Mutations in a helical minibinder against A7UA95

A tryptophan, lying close to two phenylalanines, was the most distinctive residue of a helical site on the target, the protein with UniProt accession A7UA95. The binder was a miniprotein of 86 residues. All structures and binding outcomes described here came from prediction, and none was measured.

Target sequence (possibly one domain of the protein): ASLSLLSISDLVPDLQFIFFWMSNAIEILYFIQQKSPAYMQTIELMDDKAGSKESLLSATISANEEAMTILEEVIMYTFQQCVYYITKTLYVVLPGLLDCNPFGTEPSSEQCRRAAGVCVCAVCVMPEAVRRVVSVFQTTSDLLQQYQVHSEIQSQMFAYLFFFTNVSLFNQLIDKGPARGWFQRSRVLQIQASVKILLDWAKGAGHNHLAQKFFAKFCSTVTILASPPQQLSQMSWKALCAEHPSLKPVQLHRILTQYQLMAELGPLPIWQPSSEDEAYIYRTVDLLESFENH

Starting binder: SDEAERMAEDALRMIKEAQRLAEQGNHEEAIRLLTEAAEIAARSGDPYLIAKVALEAIVIALQTGDEDVIRRAAEALRRAKELMRS

Structure prediction before any mutation:
């Protein structure tokens, strides 16, 4: 894979093109759905001048159904193309969240520096790596609003973007975390702070519920890893599963194993899996998440 | 009435052939056929036929990035919408 950064700004002309078409297709689909019954009734009320009223109605129904099918295909295709371009950028910029230090960041703009202490713009005090991720989400939001894309489609798009972010970050943390030192407590707290910046963006943008639903596995992982040892060691396996239902048994077991090693809590197992989960804590085929939605 | 049915049949046949050409990768010829179908649809005054031709042109043009075809198809969709309102 290329090591050069793909900027969302380089993709904006292509995204504008695709969003324009998606919005037009959605608008026409909605218009046909709203007006089709009235038009059919108008035909039914017409005089049968050529004796062909029933043929005209049948042809109109057929054409209407075909147009709606084509519109649905265009909407799906343009949605998939938008997601492809956006996630290509996200794939490149997301790993930076795992390596950056949000606590040492100076305000990034002169306006924010002048208003230090009263700055309400999270973008002004975030590290570049976090800014690049937030910029992808913000640019997507701006384009969706610019082209007045239907709110249901906007929600589906952000749901997928949070899902993609969740899978990408979770898989990298699990796969590369031990070698990269990402389970060190100071590093986990930095990751938690970086994630909070993205979650604050999601809340301010009206997408908090989507982030909580589709970004849950990574957020649960970070919450567990950031927990103080005295608090976490007192929680039973069953309580942890209930608090973090997005985590599979093998995933929870791996996270707790890394936590125990990191916090130097000795080699003796602290958390006893339930009898039902004991069969699944070593299923390595279930450890990493798929980008395919199951 | 008979002329309108023939126009619709001709346009729909051109759409089907354009779809085949696009599947074969012959996007330039597919767009040419859809342009001819668009002329027939415009003469018919049938807003659903106009919309169907424009949508098929959009599907093909999105695969190639042909902005001129997409712009013309969007104008046709806008016209079809206006005809549906009246």
């Amino acid at each position: 894979a290329s090591l050069s950064l793909l900027s969302i700004s380089d993709l904006v002309p292509d995204l504008q093109f695709i969003f324009f078409w998606m919005s037009n297709a959605i608008e026409i689909l909605y218009f046909i759905q709203q007006k089709s019954p009235a038009y059919m009734q108008t035909i039914e009320l017409m005089d049968d001048k050529a004796g062909s009223k029933e043929s005209l109605l049948s042809a109109t129904i057929s054409a209407n159904e075909e147009a709606m099918t084509i519109l649905e295909e265009v909407i799906m295709y343009t949605f998939q193309q938008c997601v492809y371009y956006i996630t290509k950028t996200l794939y490149v910029v997301l790993p930076g969240l795992l390596d950056c230090n949000p606590f040492g960041t100076e305000p990034s703009s002169e306006q924010c520096r002048r208003a230090a202490g009263v700055c309400v713009c999270a973008v002004c005090v975030m590290p570049e790596a976090v800014r690049r991720v937030v910029s992808v989400f913000q640019t997507t939001s701006d384009l969706l609003q610019q082209y007045q894309v239907h709110s249901e489609i906007q929600s589906q798009m952000f749901a997928y973007l949070f899902f993609f972010t969740n899978v990408s970050l979770f898989n990298q943390l699990i796969d590369k975390g031990p070698a990269r030192g990402w389970f060190q407590r100071s590093r986990v707290l930095q990751i938690q702070a970086s994630v909070k910046i993205l979650l604050d963006w999601a809340k301010g943008a009206g997408h908090n519920h989507l982030a909580q639903k589709f970004f849950a596995k990574f957020c649960s992982t970070v919450t567990i890893l950031a927990s103080p040892p005295q608090q976490l060691s007192q929680m039973s396996w069953k309580a942890l599963c209930a608090e973090h239902p997005s985590l599979k048994p093998v995933q929870l077991h791996r996270i707790l194993t890394q936590y125990q090693l990191m916090a130097e809590l000795g080699p003796l197992p602290i958390w006893q899996p339930s009898s039902e989960d004991e069969a699944y804590i070593y299923r390595t085929v279930d450890l990493l998440e798929s980008f395919e939605n199951h | 009435s008979d002329e309108a049915e023939r126009m619709a049949e001709d346009a729909l046949r051109m759409i089907k052939e354009a779809q085949r050409l696009a599947e074969q990768g012959n996007h330039e010829e597919a767009i040419r056929l859809l342009t001819e179908a668009a002329e027939i649809a415009a003469r018919s005054g049938d807003p659903y036929l106009i919309a169907k031709v424009a949508l098929e042109a959009i599907v093909i043009a999105l695969q190639t990035g042909d902005e001129d075809v997409i712009r013309r198809a969007a104008e046709a969709l806008r016209r079809a919408k206006e005809l549906m309102r009246s």

Trial 1. Mutating the starting binder from A to V at position 38 and A to E at position 74 was predicted to boost binding greatly. The starting design could not be placed reliably on the target. Now E74, in binder helix 4, rested against target F20 and W21, perhaps using the methylene groups that alanine lacks. V38, in helix 2, made no lasting target contact. Neither mutation was tested alone, so neither could take the credit, and both were carried forward.

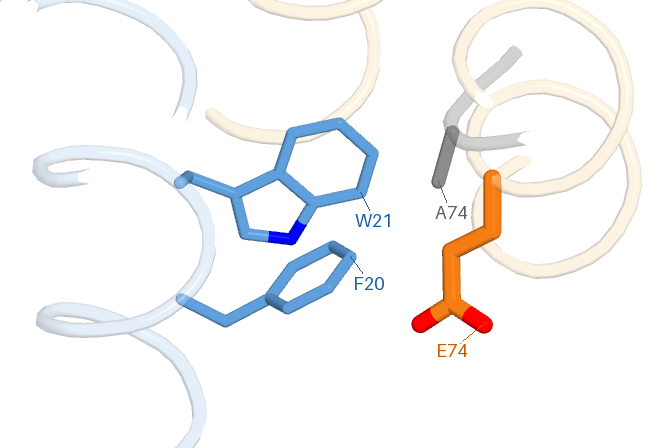
A to E at position 74 beside target F20 and W21, with the old binder overlaid on the new pose, the old side chain gray, the new one orange and target residues blue. Each close-up shows one of several predicted models, with close polar atoms joined by dashes; the text goes by what most predictions agree on, which may be fewer bonds.

Trial 2. Together, L to R at position 12, A to V at position 51 and E to T at position 56 were predicted to be tolerated, without gain. In helix 3, the larger V51 retained alanine's contacts with target F31 and I32 and also reached I28. Positions 12 and 56 stayed off the interface. Other contacts came and went, with binder A54 losing target I28, so the changes may have balanced out. None was kept.

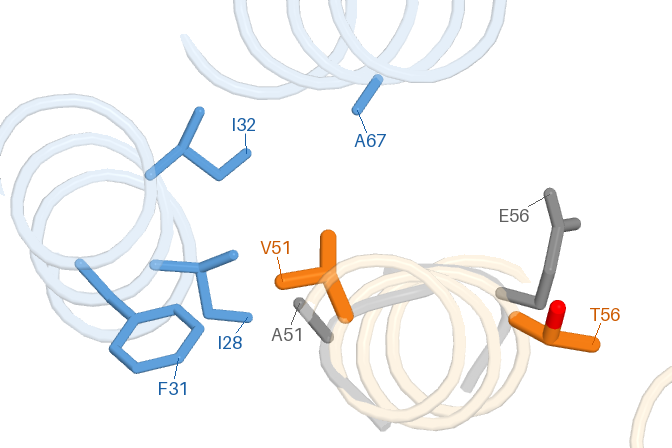
A to V at position 51 and E to T at position 56, with target I28, F31, I32 and A67.

Trial 3. Predicted affinity decreased sharply with A to V at position 51, A to G at position 54 and I to L at position 60, all in helix 3. Beforehand, A51 had touched target F31 and I32, A54 had touched I28, and I60 had no regular partner. Afterward, no dependable binding arrangement emerged. Glycine may have weakened the helix, but its effect was not isolated. The set was discarded.

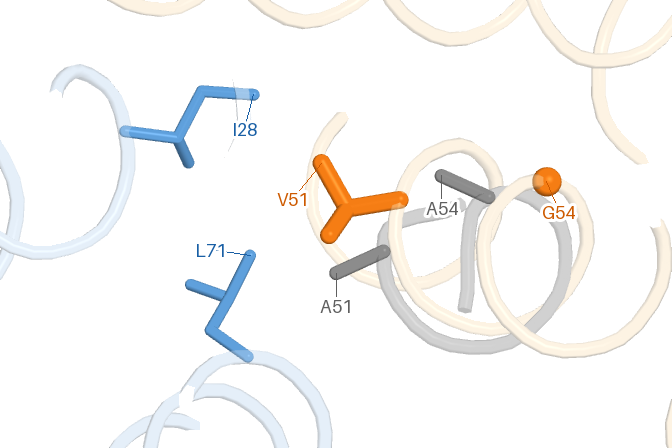
A to V at position 51 and A to G at position 54, with target I28 and L71 and the old binder overlaid on the new pose.

Trial 4. L to I at position 55 was predicted to be advantageous and joined the best design so far. Both side chains, in helix 3, lay against target A67, I70 and L71. Since the partners were unchanged, the gain may have reflected shape: isoleucine branches nearer the backbone and could have fitted this nonpolar patch more closely.

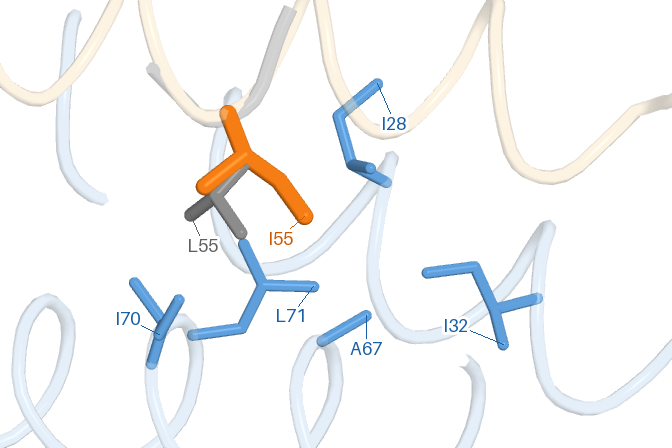
L to I at position 55, with target I28, I32, A67, I70 and L71.

Trial 5. With A to V at position 76, predicted affinity hardly moved. Neither residue at this helix 4 position engaged the target. Neighboring L77 picked up target F20, while contacts elsewhere lapsed, including the salt bridge from binder R85 to target E27. Alanine stayed.

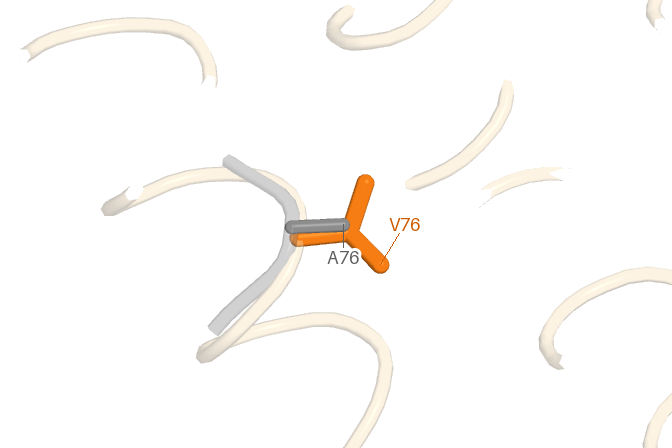
A to V at position 76, with no target residue near enough to draw.

Trial 6. The combination of G to F at position 45 and Y to L at position 48 scored about level with the best design so far. Loop position 45 only grazed target Y39, even with a ring added. In helix 3, L48 preserved tyrosine's packing against target I32, S36 and Y39, but lost T60, N64 and the hydrogen bond to S36. Nonpolar bulk may therefore have sufficed here, or new contacts from binder A51 and I55 may have compensated. The pair was not adopted.

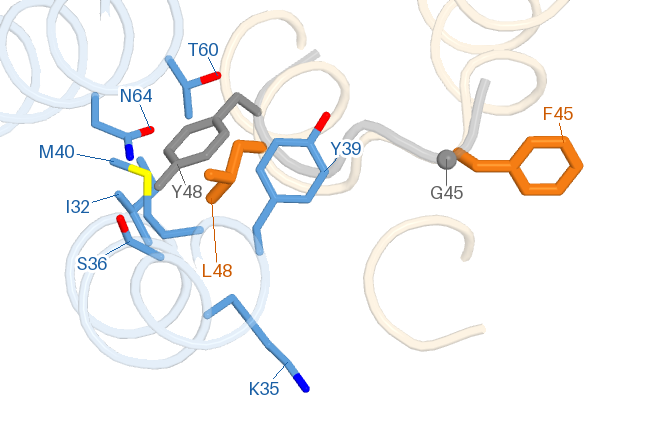
Y to L at position 48 and G to F at position 45, with target I32, K35, S36, Y39, M40, T60 and N64.

Trial 7. E to L at position 9 and K to E at position 16 were predicted to be neutral as a pair and were left behind. Both helix 1 positions remained clear of the interface, which probably explained why altering their charge mattered little.

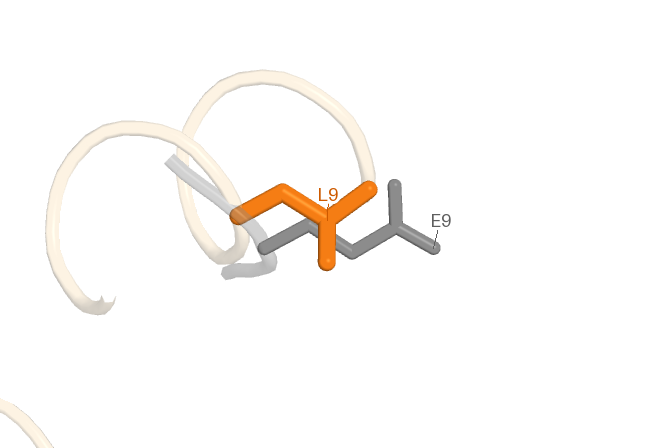
E to L at position 9, with no target residue near enough to draw.

Trial 8. On its own, A to V at position 51 was predicted to be severely damaging and was dropped. Alanine had rested on target I32, whereas the valine variant had no reliable placement. Simple crowding was an incomplete explanation, because valine had fitted in trial 2, with different companions and leucine still at position 55.

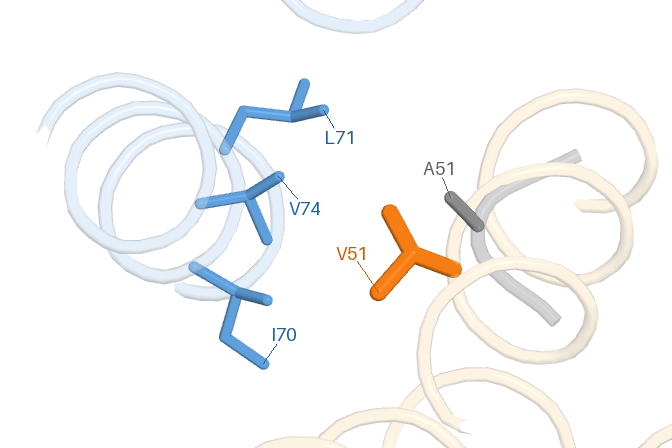
A to V at position 51, with target I70, L71 and V74 and the old binder overlaid on the new pose.

Trial 9. A design combining K to E at position 16, T to L at position 35 and A to V at position 51 was predicted to bind slightly better, and it became the best design so far. V51 met target I32, as alanine had, while positions 16 and 35, in helices 1 and 2, stayed out of contact. Binder Y48 gained a hydrogen bond to target N64, and packing by binder I58 on target N24 and by K81 on E27 was lost. The contacts did not explain the contrast with trial 8, although the accompanying mutations may have helped the fold accommodate valine.

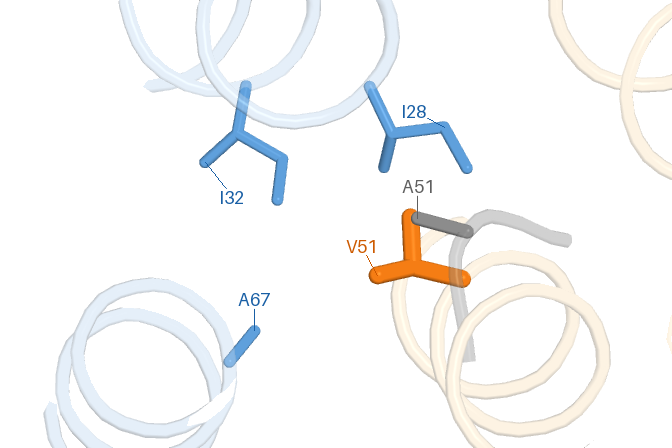
A to V at position 51, with target I28, I32 and A67.

Trial 10. Changing R to Y at position 85 left predicted binding about the same. Near the end of helix 4, arginine's salt bridge to target E27 gave way to a hydrogen bond with E27 and packing against F31. This looked like an even exchange, and arginine was retained.

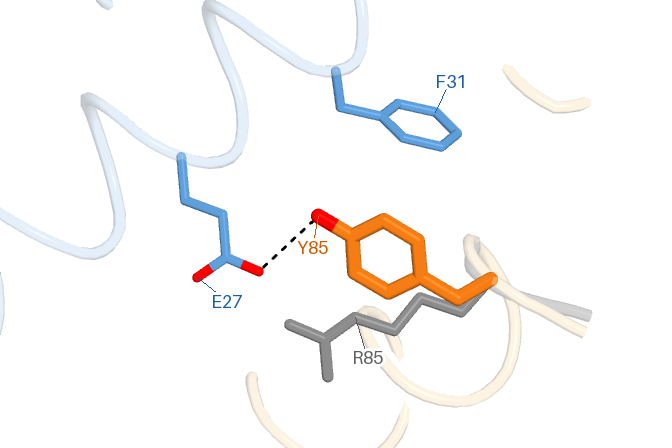
R to Y at position 85, with target E27 and F31.

Trial 11. E to Y at position 56, V to I at position 59 and M to L at position 84 brought no clear change in predicted affinity and were set aside. In helix 3, Y56 just reached target I70, and I59 settled against V74, which valine had only brushed. In helix 4, L84 kept methionine's contact with target F31. Loss of the salt bridge between binder K52 and target E66 may have offset the added packing.

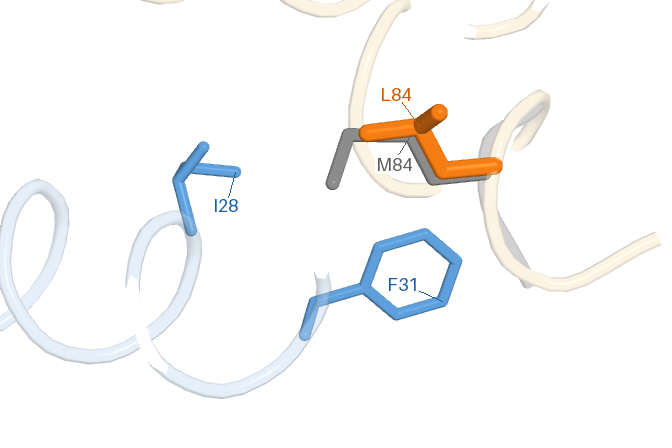
M to L at position 84, with target I28 and F31.

Trial 12. I to W at position 70 was predicted to be tolerated but offered no advantage, so isoleucine remained. Either side chain in helix 4 leaned on target F17, and the larger ring found no additional partner. Binder I58 and A73 gained contacts with target N24 and W21, respectively, while binder Y48 lost its hydrogen bond to target S36.

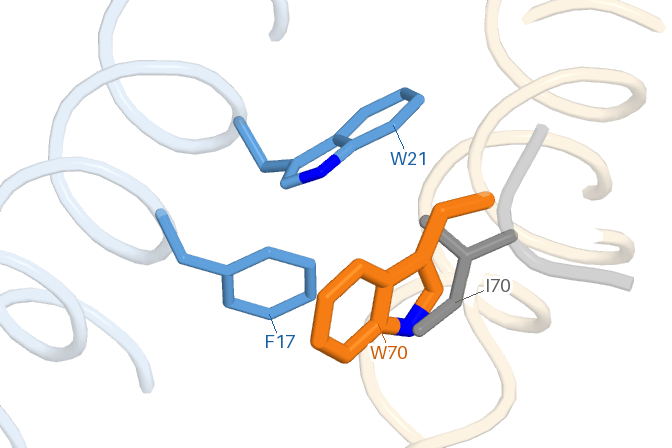
I to W at position 70, with target F17 and W21.

Trial 13. After E to L at position 9, A to V at position 76 and M to L at position 84, the design scored much like the best design so far and did not replace it. Only position 84 touched the target, at F31 as before. Extra contacts elsewhere with target F17, W21 and I28 brought no evident benefit.

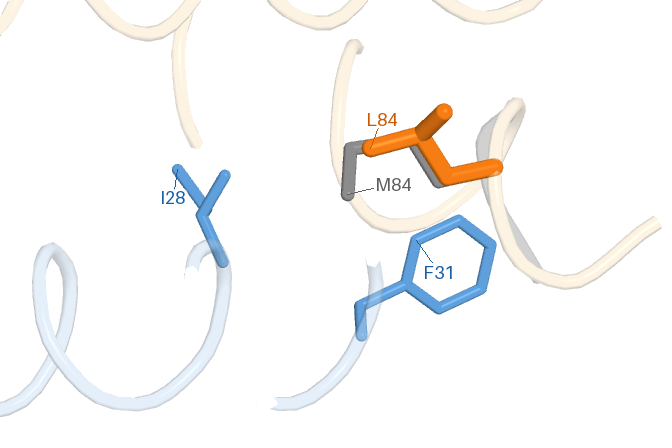
M to L at position 84, beside target I28 and F31.

Trial 14. Pairing M to L at position 84 with R to Y at position 85 was also predicted to be neutral. Both new residues lay against target F31, and Y85 replaced the salt bridge to E27 with a hydrogen bond and packing. Binder Y48 lost its hydrogen bond to target S36, and V51 parted from I32, possibly cancelling any gain. Neither mutation was kept.

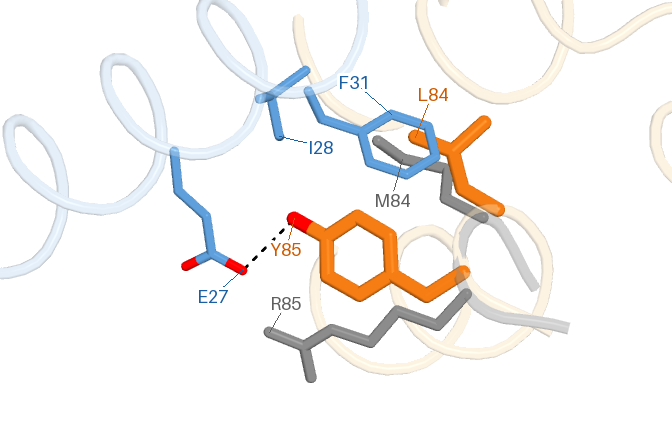
R to Y at position 85 and M to L at position 84, with target E27, I28 and F31.

The best design overall came from trial 9 and carried the new residues E16, L35, V38, V51, I55 and E74. It scored far above the start and had a confidently predicted interface.

Final binder: SDEAERMAEDALRMIEEAQRLAEQGNHEEAIRLLLEAVEIAARSGDPYLIVKVAIEAIVIALQTGDEDVIRRAEEALRRAKELMRS

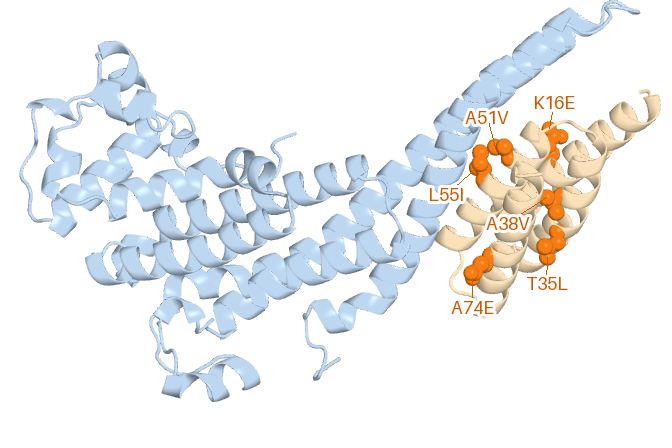
The whole final complex, with the target pale blue, the binder pale orange and side chains that differ from the start as orange spheres.

For this target, the predictions favored a largely nonpolar face on binder helices 3 and 4. Binder I58, A61, L62, E74 and L77 surrounded target W21, and E74 arrived in the largest gain, together with V38. Isoleucine at position 55, against target A67, I70 and L71, was the only improvement traced to a single mutation. Hydrophobic side chains suited position 70 (I or W) against target F17, position 84 (M or L) against F31, and position 48 (Y or L) against I32 and Y39. Positive residues complemented the target's acids, K52 at E66 and K81 and R85 at E27, though tyrosine served about as well at position 85.

The predictions did not reward added bulk at binder positions 45, 70 or 76. They argued against adding valine at position 51 alone to the I55 design, or combining it with G54 and L60. That valine was accepted in other combinations, so the stretch facing target I28 and I32 needed to be judged together with the rest of the binder.